# Shaping a minibinder against a DUF177 protein

A phenylalanine stands in the last helix of the target, a DUF177 domain-containing protein from the Terrabacteria group, just ahead of a run of leucines. The site also takes in a glutamate-rich helix and the edge of a strand. The binder has 74 residues, with an N-terminal loop and three helices. All structures and binding outcomes here are computed, and none comes from an experiment.

Target sequence: MRYTLAQLRKMQFPHKEECEYDFNEELDGFEDVKSSDRAKVIETIANIGPDSYKVDLDIEINLMLECAVTLEVLPYKIKTKASEYYTFDKETYDNGDFILVEGQTLDTREEVLSEILIEKPMKFVKNGVSFQDEIDDEPKEKINPAFAGLKDLLK

Starting binder: QQKRKYISPRKMKALIQLLIFDYNKNKNDPEKVKEIILEFIDEYLKPQIENASEEYRKEYEEMYDFLMEYLKNQ

Co-folded model of the target and the binder:
């Protein structure tokens, strides 16, 4: 969703917005993704400092994924939540861990897509045939599952 | 238009998925594959090795070593 600095300065907080994204163009590049519906997102914005905002994302999307073993195309639902921190203020950016908005428009679209890609299995396998390394025992905030997938691909 | 100093391990997972996408799209062109991997190293991986906390730096260095070895064998 796109929010101008002018809009954000006159908002009452928290601000809640329901929106939809079409990511079929971005997801079409993944061979195992045969289709997706529109992502349904609830975006909740809070003001947390000078021209600085927390955006909470509640994301739901349904993918049609091809099983790597059976080649069946099956529905795969992603339902996930994330928080992102944006600032238009250079000092706040320099002294913290924020996304700096260099223009006049805060845009959450890239972060929504990133959260979907985080939750998408690198190699989808039908239930009962899964490798279980990305879902069952997933270590939080580690890159090992993605790195393992890259190593397998580049063998 | 939008930038951040640090890329979390969760975000790096997404960037690696996009690298896999670019590889699959271009896998029949070895020179393009080499270019894509070099760009990922230079734009994302090297800066995170320089800026990441010690707890994540080891994983980024291992990924760097793997990709550099892959490029040498191409």
């Amino acid at each position: 969703m796109r929010y101008t600095l002018a809009q954000l300065r006159k908002m009452q907080f928290p601000h809640k917005e329901e929106c939809e994204y079409d990511f079929n163009e971005e997801l079409d590049g993944f061979e195992d993704v045969k289709s997706s519906d529109r992502a349904k997102v609830i975006e909740t914005i809070a003001n947390i400092g000078p021209d600085s905002y927390k955006v909470d994302l509640d994301i739901e999307i349904n993918l049609m994924l091809e099983c790597a073993v059976t080649l069946e195309v099956l529905p795969y639902k992603i339902k996930t939540k994330a928080s992102e921190y944006y600032t238009f203020d250079k000092e706040t950016y320099d002294n913290g861990d924020f996304i700096l908005v260099e223009g006049q428009t805060l845009d959450t679209r890239e972060e929504v897509l990133s959260e979907i890609l985080i939750e998408k299995p690198m190699k989808f396998v039908k239930n009962g045939v899964s490798f279980q390394d990305e879902i069952d025992d997933e270590p939080k905030e580690k890159i090992n599952p993605a790195f393992a997938g890259l190593k397998d691909l580049l063998k | 238009q939008q930038k951040r100093k640090y890329i979390s391990p969760r975000k790096m997972k997404a960037l690696i998925q996009l690298l896999i996408f670019d590889y699959n799209k271009n896998k029949n062109d070895p020179e393009k594959v080499k270019e894509i991997i070099l760009e990922f190293i230079d734009e994302y991986l090297k800066p995170q090795i320089e800026n990441a906390s010690e707890e994540y730096r080891k994983e980024y260095e291992e990924m760097y070593d793997f990709l550099m070895e892959y490029l040498k064998n191409q």

Each mutant is made from, and compared with, the parent sequence, meaning the best binder so far. Changes are always in the binder.

## The target's leucines and the patch around Phe30

The first change is Y70M, in helix 3, where Tyr70 lies against the target's Leu154. The Y70M form is predicted to grip the target more tightly and becomes the parent sequence. Met70 keeps that contact, and the binder's Ile20 now reaches Leu154 too. A flexible side chain may let the helices settle differently, though other contacts are lost and the cause is uncertain.

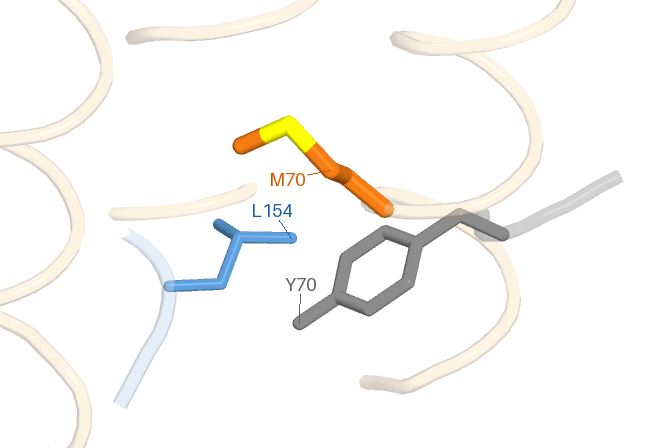
Y70M beside the target's Leu154, with the old binder overlaid on the new pose, the old side chain gray, the new one orange and target residues blue. Throughout, dashed lines are the polar contacts of just the one model drawn; only those that persist from model to model count as bonds in the text.

N24P replaces an asparagine in helix 1 that hydrogen-bonds to the target backbone at Leu153 and Lys155. The predicted effect is unfavorable, and Asn24 stays. Pro24 makes no lasting contact. Proline cannot donate those hydrogen bonds and probably strains the helix as well.

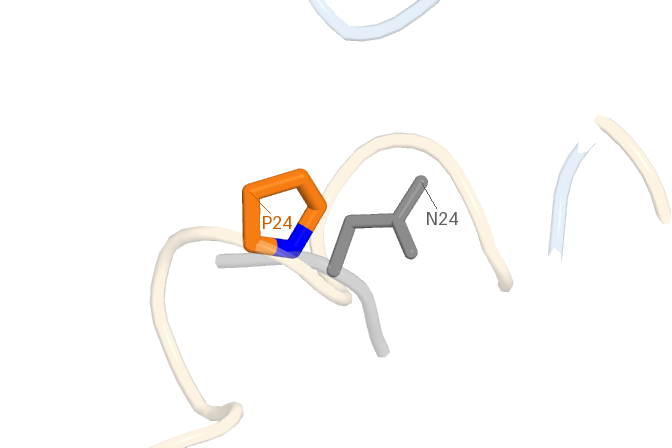
N24P, with the old binder overlaid on the new pose and no target residue near enough to draw.

F21A removes a helix 1 ring that rests on the target's Gly29. Computed affinity improves, and this mutant becomes the parent sequence. Ala21 touches both Gly29 and Phe30, while the binder's Lys25 gains a hydrogen bond to the backbone of the target's Glu25 and packs on Asp28. The ring may have been holding the helix away from this surface.

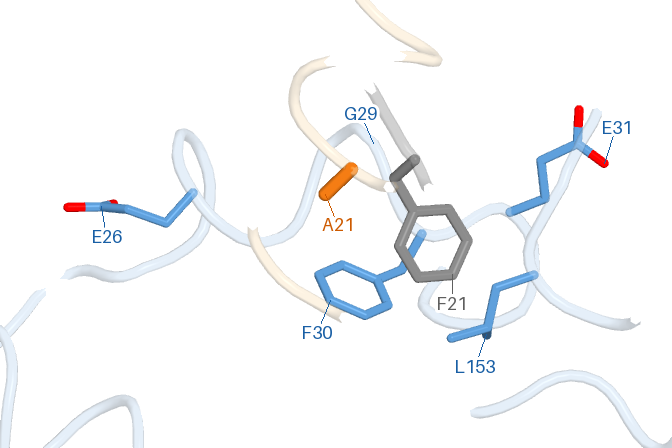
F21A near the target's Gly29 and Phe30.

Q17H alters a helix 1 glutamine that touches the target's Phe30, Met122 and Leu153 and hydrogen-bonds to the Leu117 backbone. The mutant is predicted to hold about as tightly, so Gln17 stays. His17 packs on Phe30, Leu117, Lys120 and Met122, perhaps making up for the lost hydrogen bond.

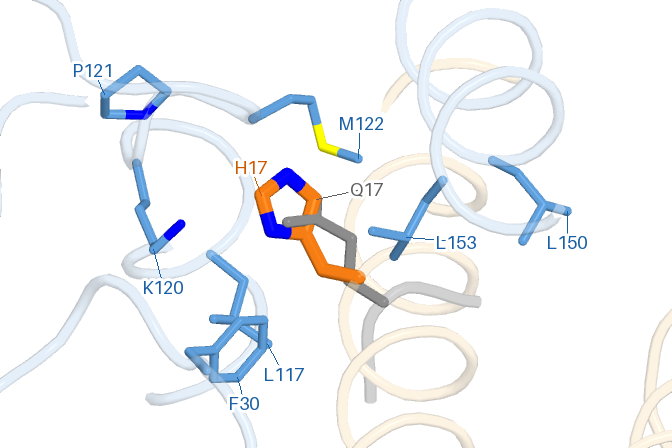
Q17H among the target's Phe30, Leu117, Lys120 and Met122.

## The N-terminal loop and the acidic surface

Q1K, R4H and M70R come together. Gln1 pairs backbone to backbone with the target's Glu102, Arg4 forms salt bridges with Glu84 and Glu111 and rests on Ile99, and Met70 touches Leu154. The changes have no clear predicted effect and are not kept. Lys1 retains the pairing, which needs no particular side chain. His4 keeps Ile99 and hydrogen-bonds to Glu111, while Arg70 adds a hydrogen bond to the Leu154 backbone, possibly offsetting the missing salt bridges.

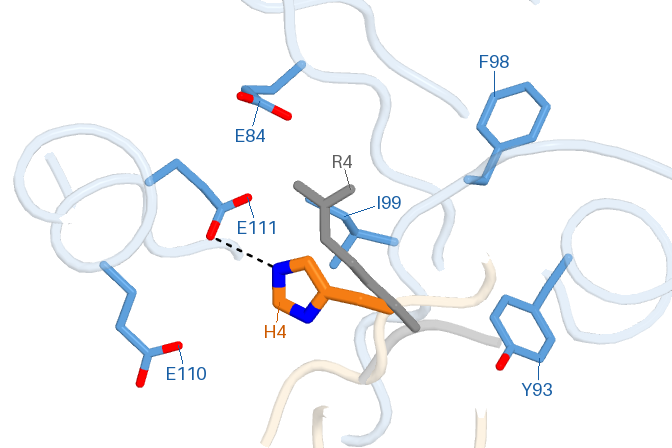
R4H near the target's Glu84, Ile99 and Glu111.

K5R swaps a lysine that lies on the target's Tyr93 and hydrogen-bonds to the backbone of Tyr93, Asp94 and Gly96. Modelled affinity holds level, and Lys5 stays. Arg5 preserves these interactions and adds a salt bridge with Asp94. Either cation seems to suit the backbone oxygens, and an exposed salt bridge often adds little because water competes for it.

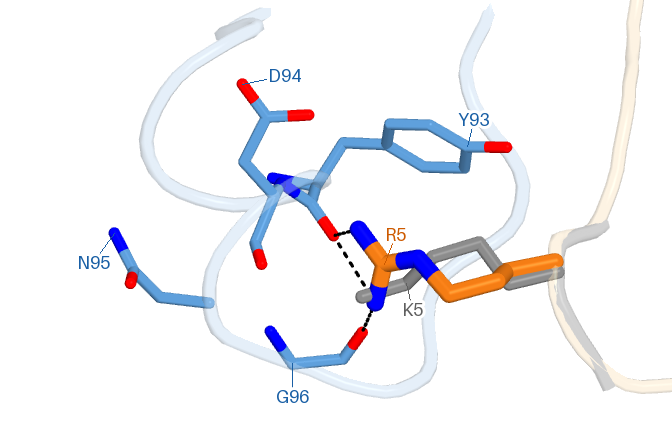
K5R beside the target's Tyr93, Asp94 and Gly96.

The next mutant carries Q2M, R4M and E62D. Gln2 touches the target's Ile99, Val101 and Asp107, hydrogen-bonding to the backbone of the last. Arg4 bridges to Glu84 and Glu111, and Glu62 in helix 3 hydrogen-bonds to Asn144. The predicted grip is about the same, and the parent sequence stands. Met2 packs on Tyr86, Ile99 and Val101, Met4 on Ile99, and Asp62 on Phe147. Nonpolar packing may be compensating for the polar bonds given up.

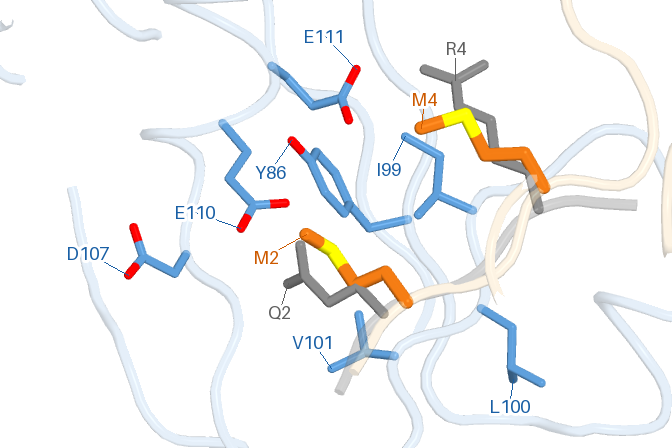
Q2M and R4M around the target's Tyr86, Ile99 and Val101.

K5Y, K11S and F66W change three regions at once. Lys5 binds the target backbone around Tyr93, Lys11 in helix 1 forms salt bridges with Glu84, Glu111 and Glu115, and Phe66 in helix 3 packs on Phe147, Leu150 and Leu154. The prediction is strongly unfavorable, and the mutant is dropped. It has no reliable pose from which to read contacts. Removing Lys11 from its glutamate cluster is a plausible cause, but any of the changes could contribute.

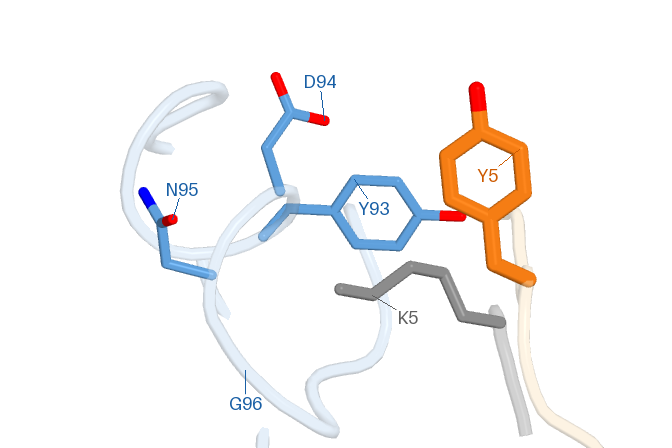
K5Y near the target's Tyr93, Asp94 and Gly96.

K3E and R4D come with I20L. Lys3 pairs with the backbone of the target's Leu100 and bridges to Glu102, Arg4 bridges to Glu84 and Glu111, and Ile20 packs on Leu150, Leu153 and Leu154. Computed affinity falls sharply, so the parent sequence is unchanged. The pose shifts, Glu3 and Asp4 find no stable partners, and Gln1 and Gln2 lose their hydrogen bonds to the target. Leu20 still touches Leu150 and Leu153. Repulsion between the newly acidic loop and the target's glutamates is the likeliest explanation.

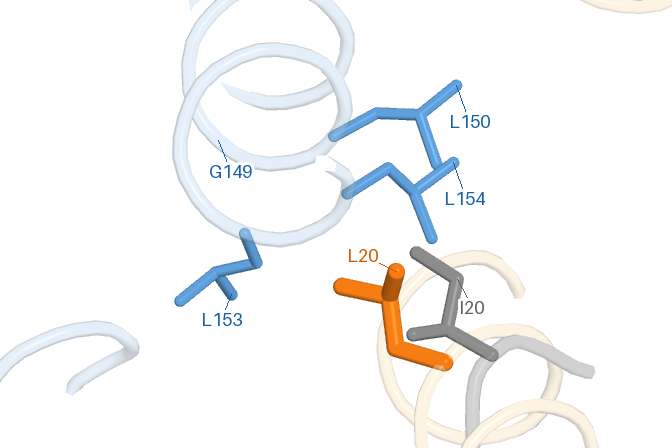
I20L beside the target's Leu150, Leu153 and Leu154.

## Between the target's last helix and its strand edge

L19F, E61K and M70Y are combined. Leu19 in helix 1 and Glu61 in helix 3 make no persistent target contact, while Met70 touches the target's Leu154. This form is predicted to grip more tightly and becomes the parent sequence. Phe19 reaches Leu150, Lys61 stays off the interface, and the restored Tyr70 lies on Leu154. The binder's Tyr44 also gains a hydrogen bond to the target's Glu110. The larger ring at 19 may fill a gap, and Lys61 may suit an acidic target from a distance, but neither effect is isolated.

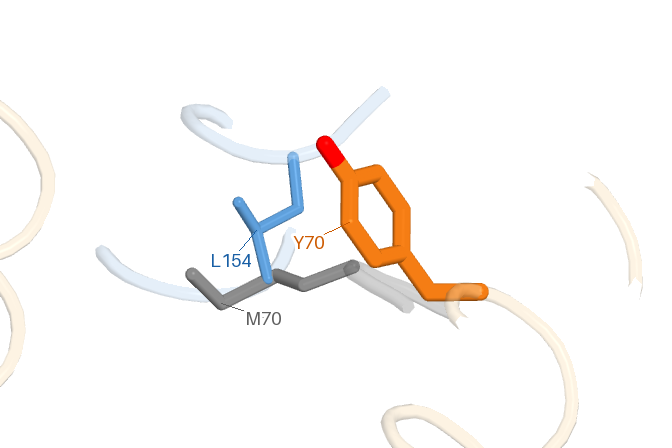
M70Y beside the target's Leu154, with the old binder overlaid on the new pose.

R4K, A52R and M63I follow. Arg4 rests on the target's Ile99 and bridges to Glu111, Ala52 sits in a loop with no regular target contact, and Met63 packs on Phe147 and Leu150. The predicted effect is unfavorable, and none is kept. Lys4 keeps Ile99 but bridges to Glu84, Arg52 finds no partner, and Ile63 touches Phe147 and Lys151 but not Leu150. Branched isoleucine may fit less well than methionine, although the other changes could share the cost.

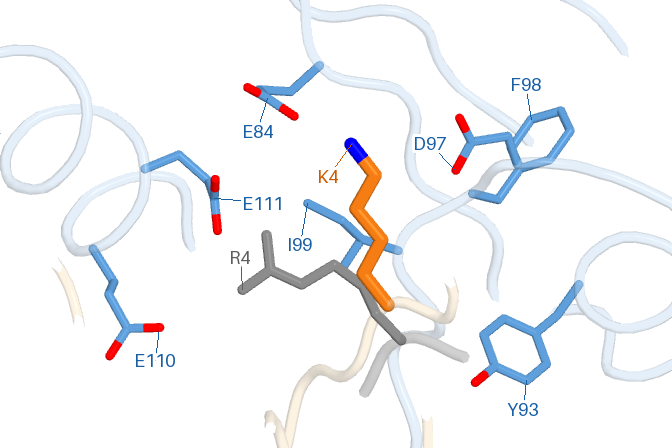
R4K near the target's Glu84, Ile99 and Glu111.

K5Y now appears alone, replacing the lysine that hydrogen-bonds to the target backbone at Tyr93, Asp94 and Gly96. Modelled affinity drops, and Lys5 stays. Tyr5 packs on Tyr93, Gly96 and Asp97 and pairs with the Phe98 backbone, but the lysine's hydrogen bonds are gone. Since arginine is tolerated, this spot probably prefers a positive donor. The drop is smaller than with K11S and F66W alongside, suggesting that one or both added to that earlier loss.

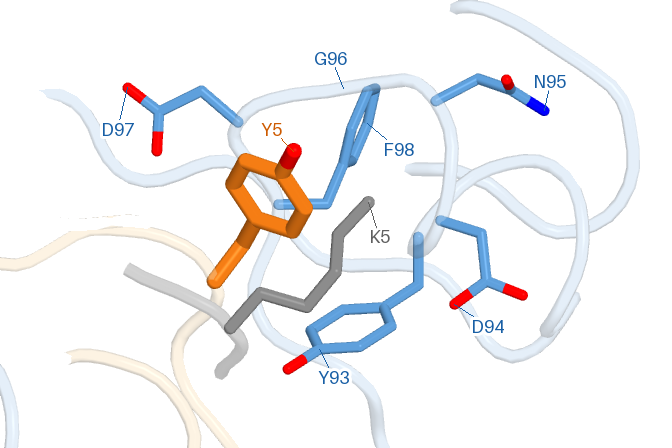
K5Y among the target's Tyr93, Gly96, Asp97 and Phe98.

## The contact faces of helices 1 and 3

Q17M changes a glutamine that, in this parent sequence, touches only the target's Phe30. The predicted grip is essentially unchanged, and Gln17 stays. Met17 extends to Leu117, Lys120 and Met122. As with histidine, broader contact brings no evident gain, so the position appears permissive.

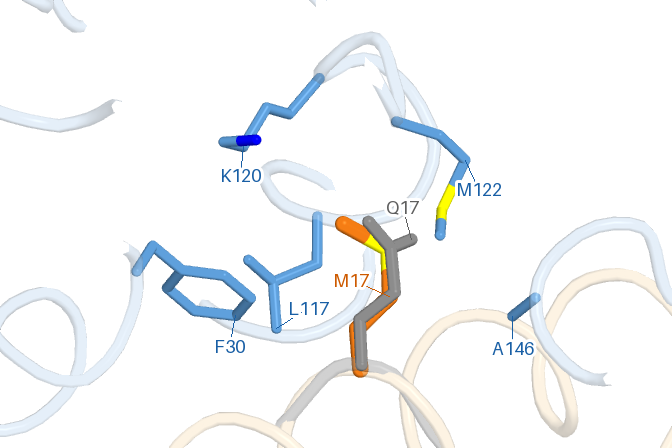
Q17M among the target's Phe30, Leu117, Lys120 and Met122.

F19K replaces the ring that lies on the target's Leu150. The change is predicted to be unfavorable, and Phe19 stays. Lys19 has no settled contact with the target. A charged tip is a poor partner for leucine, and this single change supports the idea that the ring's packing is useful.

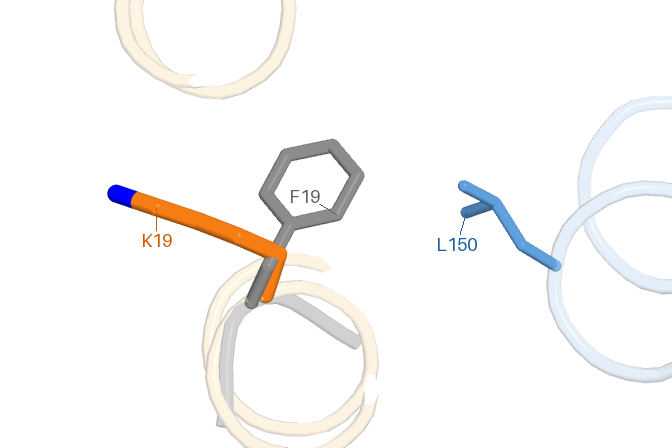
F19K near the target's Leu150.

Q17M returns with Y23F and F66L. Gln17 touches the target's Phe30, Tyr23 lies on Leu153 and Leu154, and Phe66 on Lys151 and Leu154. Computed affinity is retained without improving, so the parent sequence stands. Met17 touches Phe30 and Met122, Phe23 keeps both leucines, and Leu66 moves to Phe147 and Leu150. Nonpolar packing seems to matter more here than the tyrosine hydroxyl or a ring at 66.

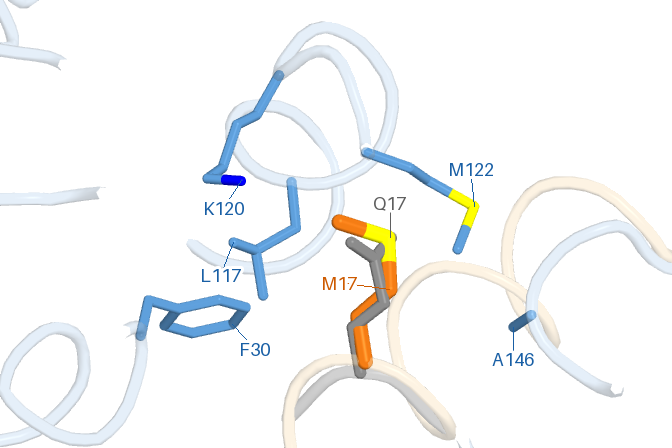
Q17M near the target's Phe30 and Met122.

Y23F is next joined by N51Y and M63Q. Tyr23 covers the target's Leu153 and Leu154, Asn51 in helix 2 has no steady partner on the target, and Met63 touches Phe147 and Leu150. The mutant is predicted to hold about as tightly and is not adopted. Phe23 keeps Leu153, Gln63 keeps Phe147, and Tyr51 remains out of contact. Gln63 gives up Leu150 as Ile63 did, so that lost contact alone is unlikely to explain the isoleucine mutant.

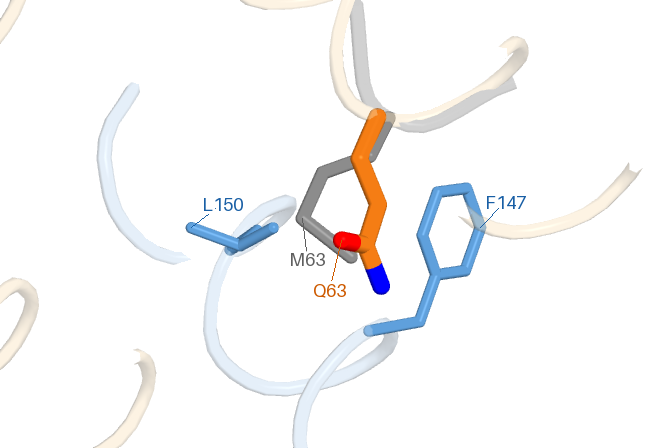
M63Q beside the target's Phe147 and Leu150.

E59N, M63F and Y70F all lie in helix 3. Glu59 packs on the target's Ile143, Asn144 and Phe147 and hydrogen-bonds to the Asn144 backbone. Met63 touches Phe147 and Leu150, and Tyr70 touches Leu154. No clear effect is predicted, and the changes are set aside. Asn59 retains only Ile143, while Phe63 and Phe70 keep their predecessors' partners. The preserved hydrophobic face may be enough to hold the helix in place.

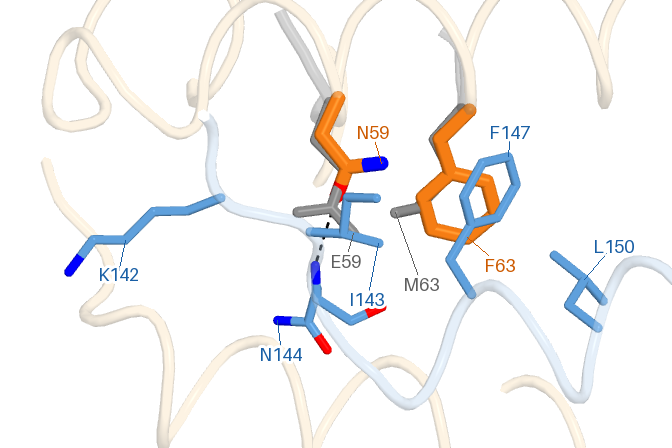
E59N and M63F near the target's Ile143, Asn144, Phe147 and Leu150.

L18M, L67P and Y70R come together. Leu18 packs on the target's Leu113 and Leu117, Leu67 only grazes Leu150 and Leu154, and Tyr70 lies on Leu154. Modelled affinity declines, and the parent sequence stays. Met18 keeps its leucines and adds Ser114, Pro67 touches Leu154, and Arg70 packs on Leu154 and Lys155 and hydrogen-bonds to their backbone. These contacts do not explain the loss. Proline disrupting helix 3 is a reasonable guess, especially as an earlier mutant tolerated Arg70.

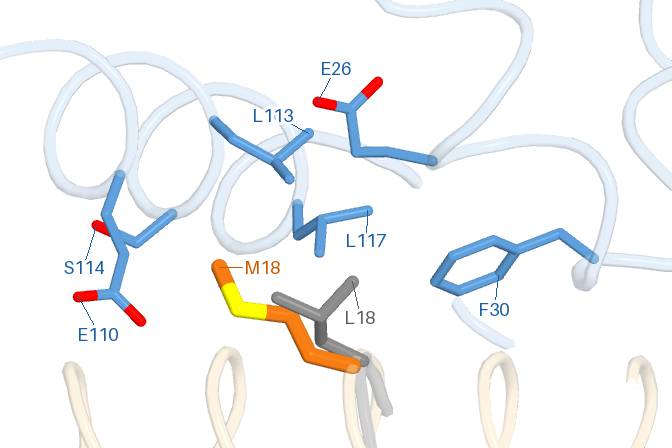
L18M beside the target's Leu113, Ser114 and Leu117.

A14I is combined with Y23H and Y70F. Ala14 sits against the target's Ser114 and Leu117, Tyr23 against Leu153 and Leu154, and Tyr70 against Leu154. This form is predicted to grip far less tightly and is dropped. Ile14 adds Ile118 and Phe70 keeps Leu154, but His23 leaves the interface and the binder's Phe19 loses Leu150. Phe70 was tolerated earlier, so suspicion falls on crowding at 14, a more polar ring at 23, or both.

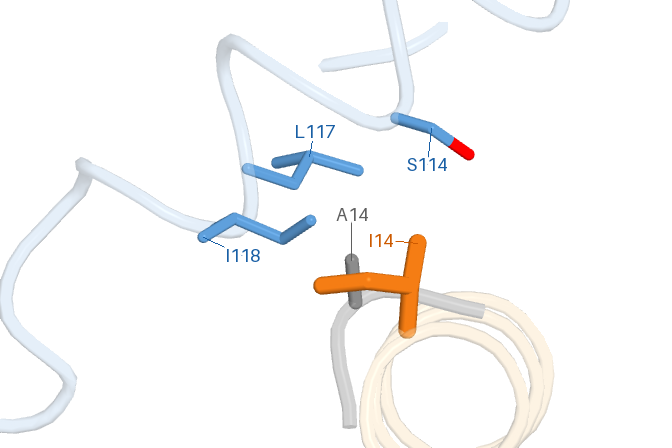
A14I against the target's Ser114, Leu117 and Ile118.

## What the target wants from a binder

The best design is the parent sequence produced by L19F, E61K and M70Y. It differs from the start by L19F, F21A and E61K, with position 70 back at tyrosine. Its predicted binding is far better than that of the starting binder, and its interface is modelled with confidence.

Final binder: QQKRKYISPRKMKALIQLFIADYNKNKNDPEKVKEIILEFIDEYLKPQIENASEEYRKEYKEMYDFLMEYLKNQ

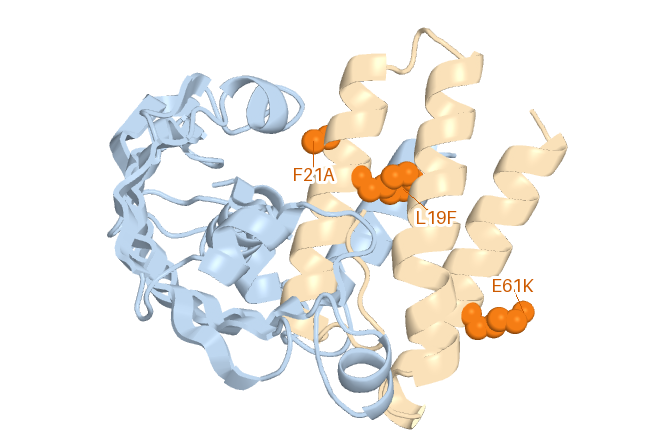
The final complex, with the target pale blue, the binder pale orange and side chains that differ from the start as orange spheres.

The predictions favor a hydrophobic face against the target's Phe147, Leu150, Leu153 and Leu154, supplied by the binder's Phe19, Ile20, Tyr23, Met63, Phe66 and Tyr70. Single changes support phenylalanine over lysine at 19, and alanine over phenylalanine at 21, where helix 1 passes the target's Gly29 and Phe30. Binder Ala14 and Leu18 meet the target's Leu117, and keeping 14 small looks prudent, though it is never changed alone. Positions 17, 63 and 70 accept several kinds of side chain.

On the acidic side, the predictions favor positive charge: Lys3 by the target's Glu102, lysine or arginine at 5 for the backbone around Tyr93, and probably Lys11 among Glu84, Glu111 and Glu115. Position 4 can go uncharged in some combinations while it still packs on the target's Ile99.

The predictions disfavor proline within the contacting helices, tyrosine at 5 and, on evidence from combined changes, acidic residues at 3 and 4 and histidine at 23. Added contacts alone do not reliably raise computed affinity.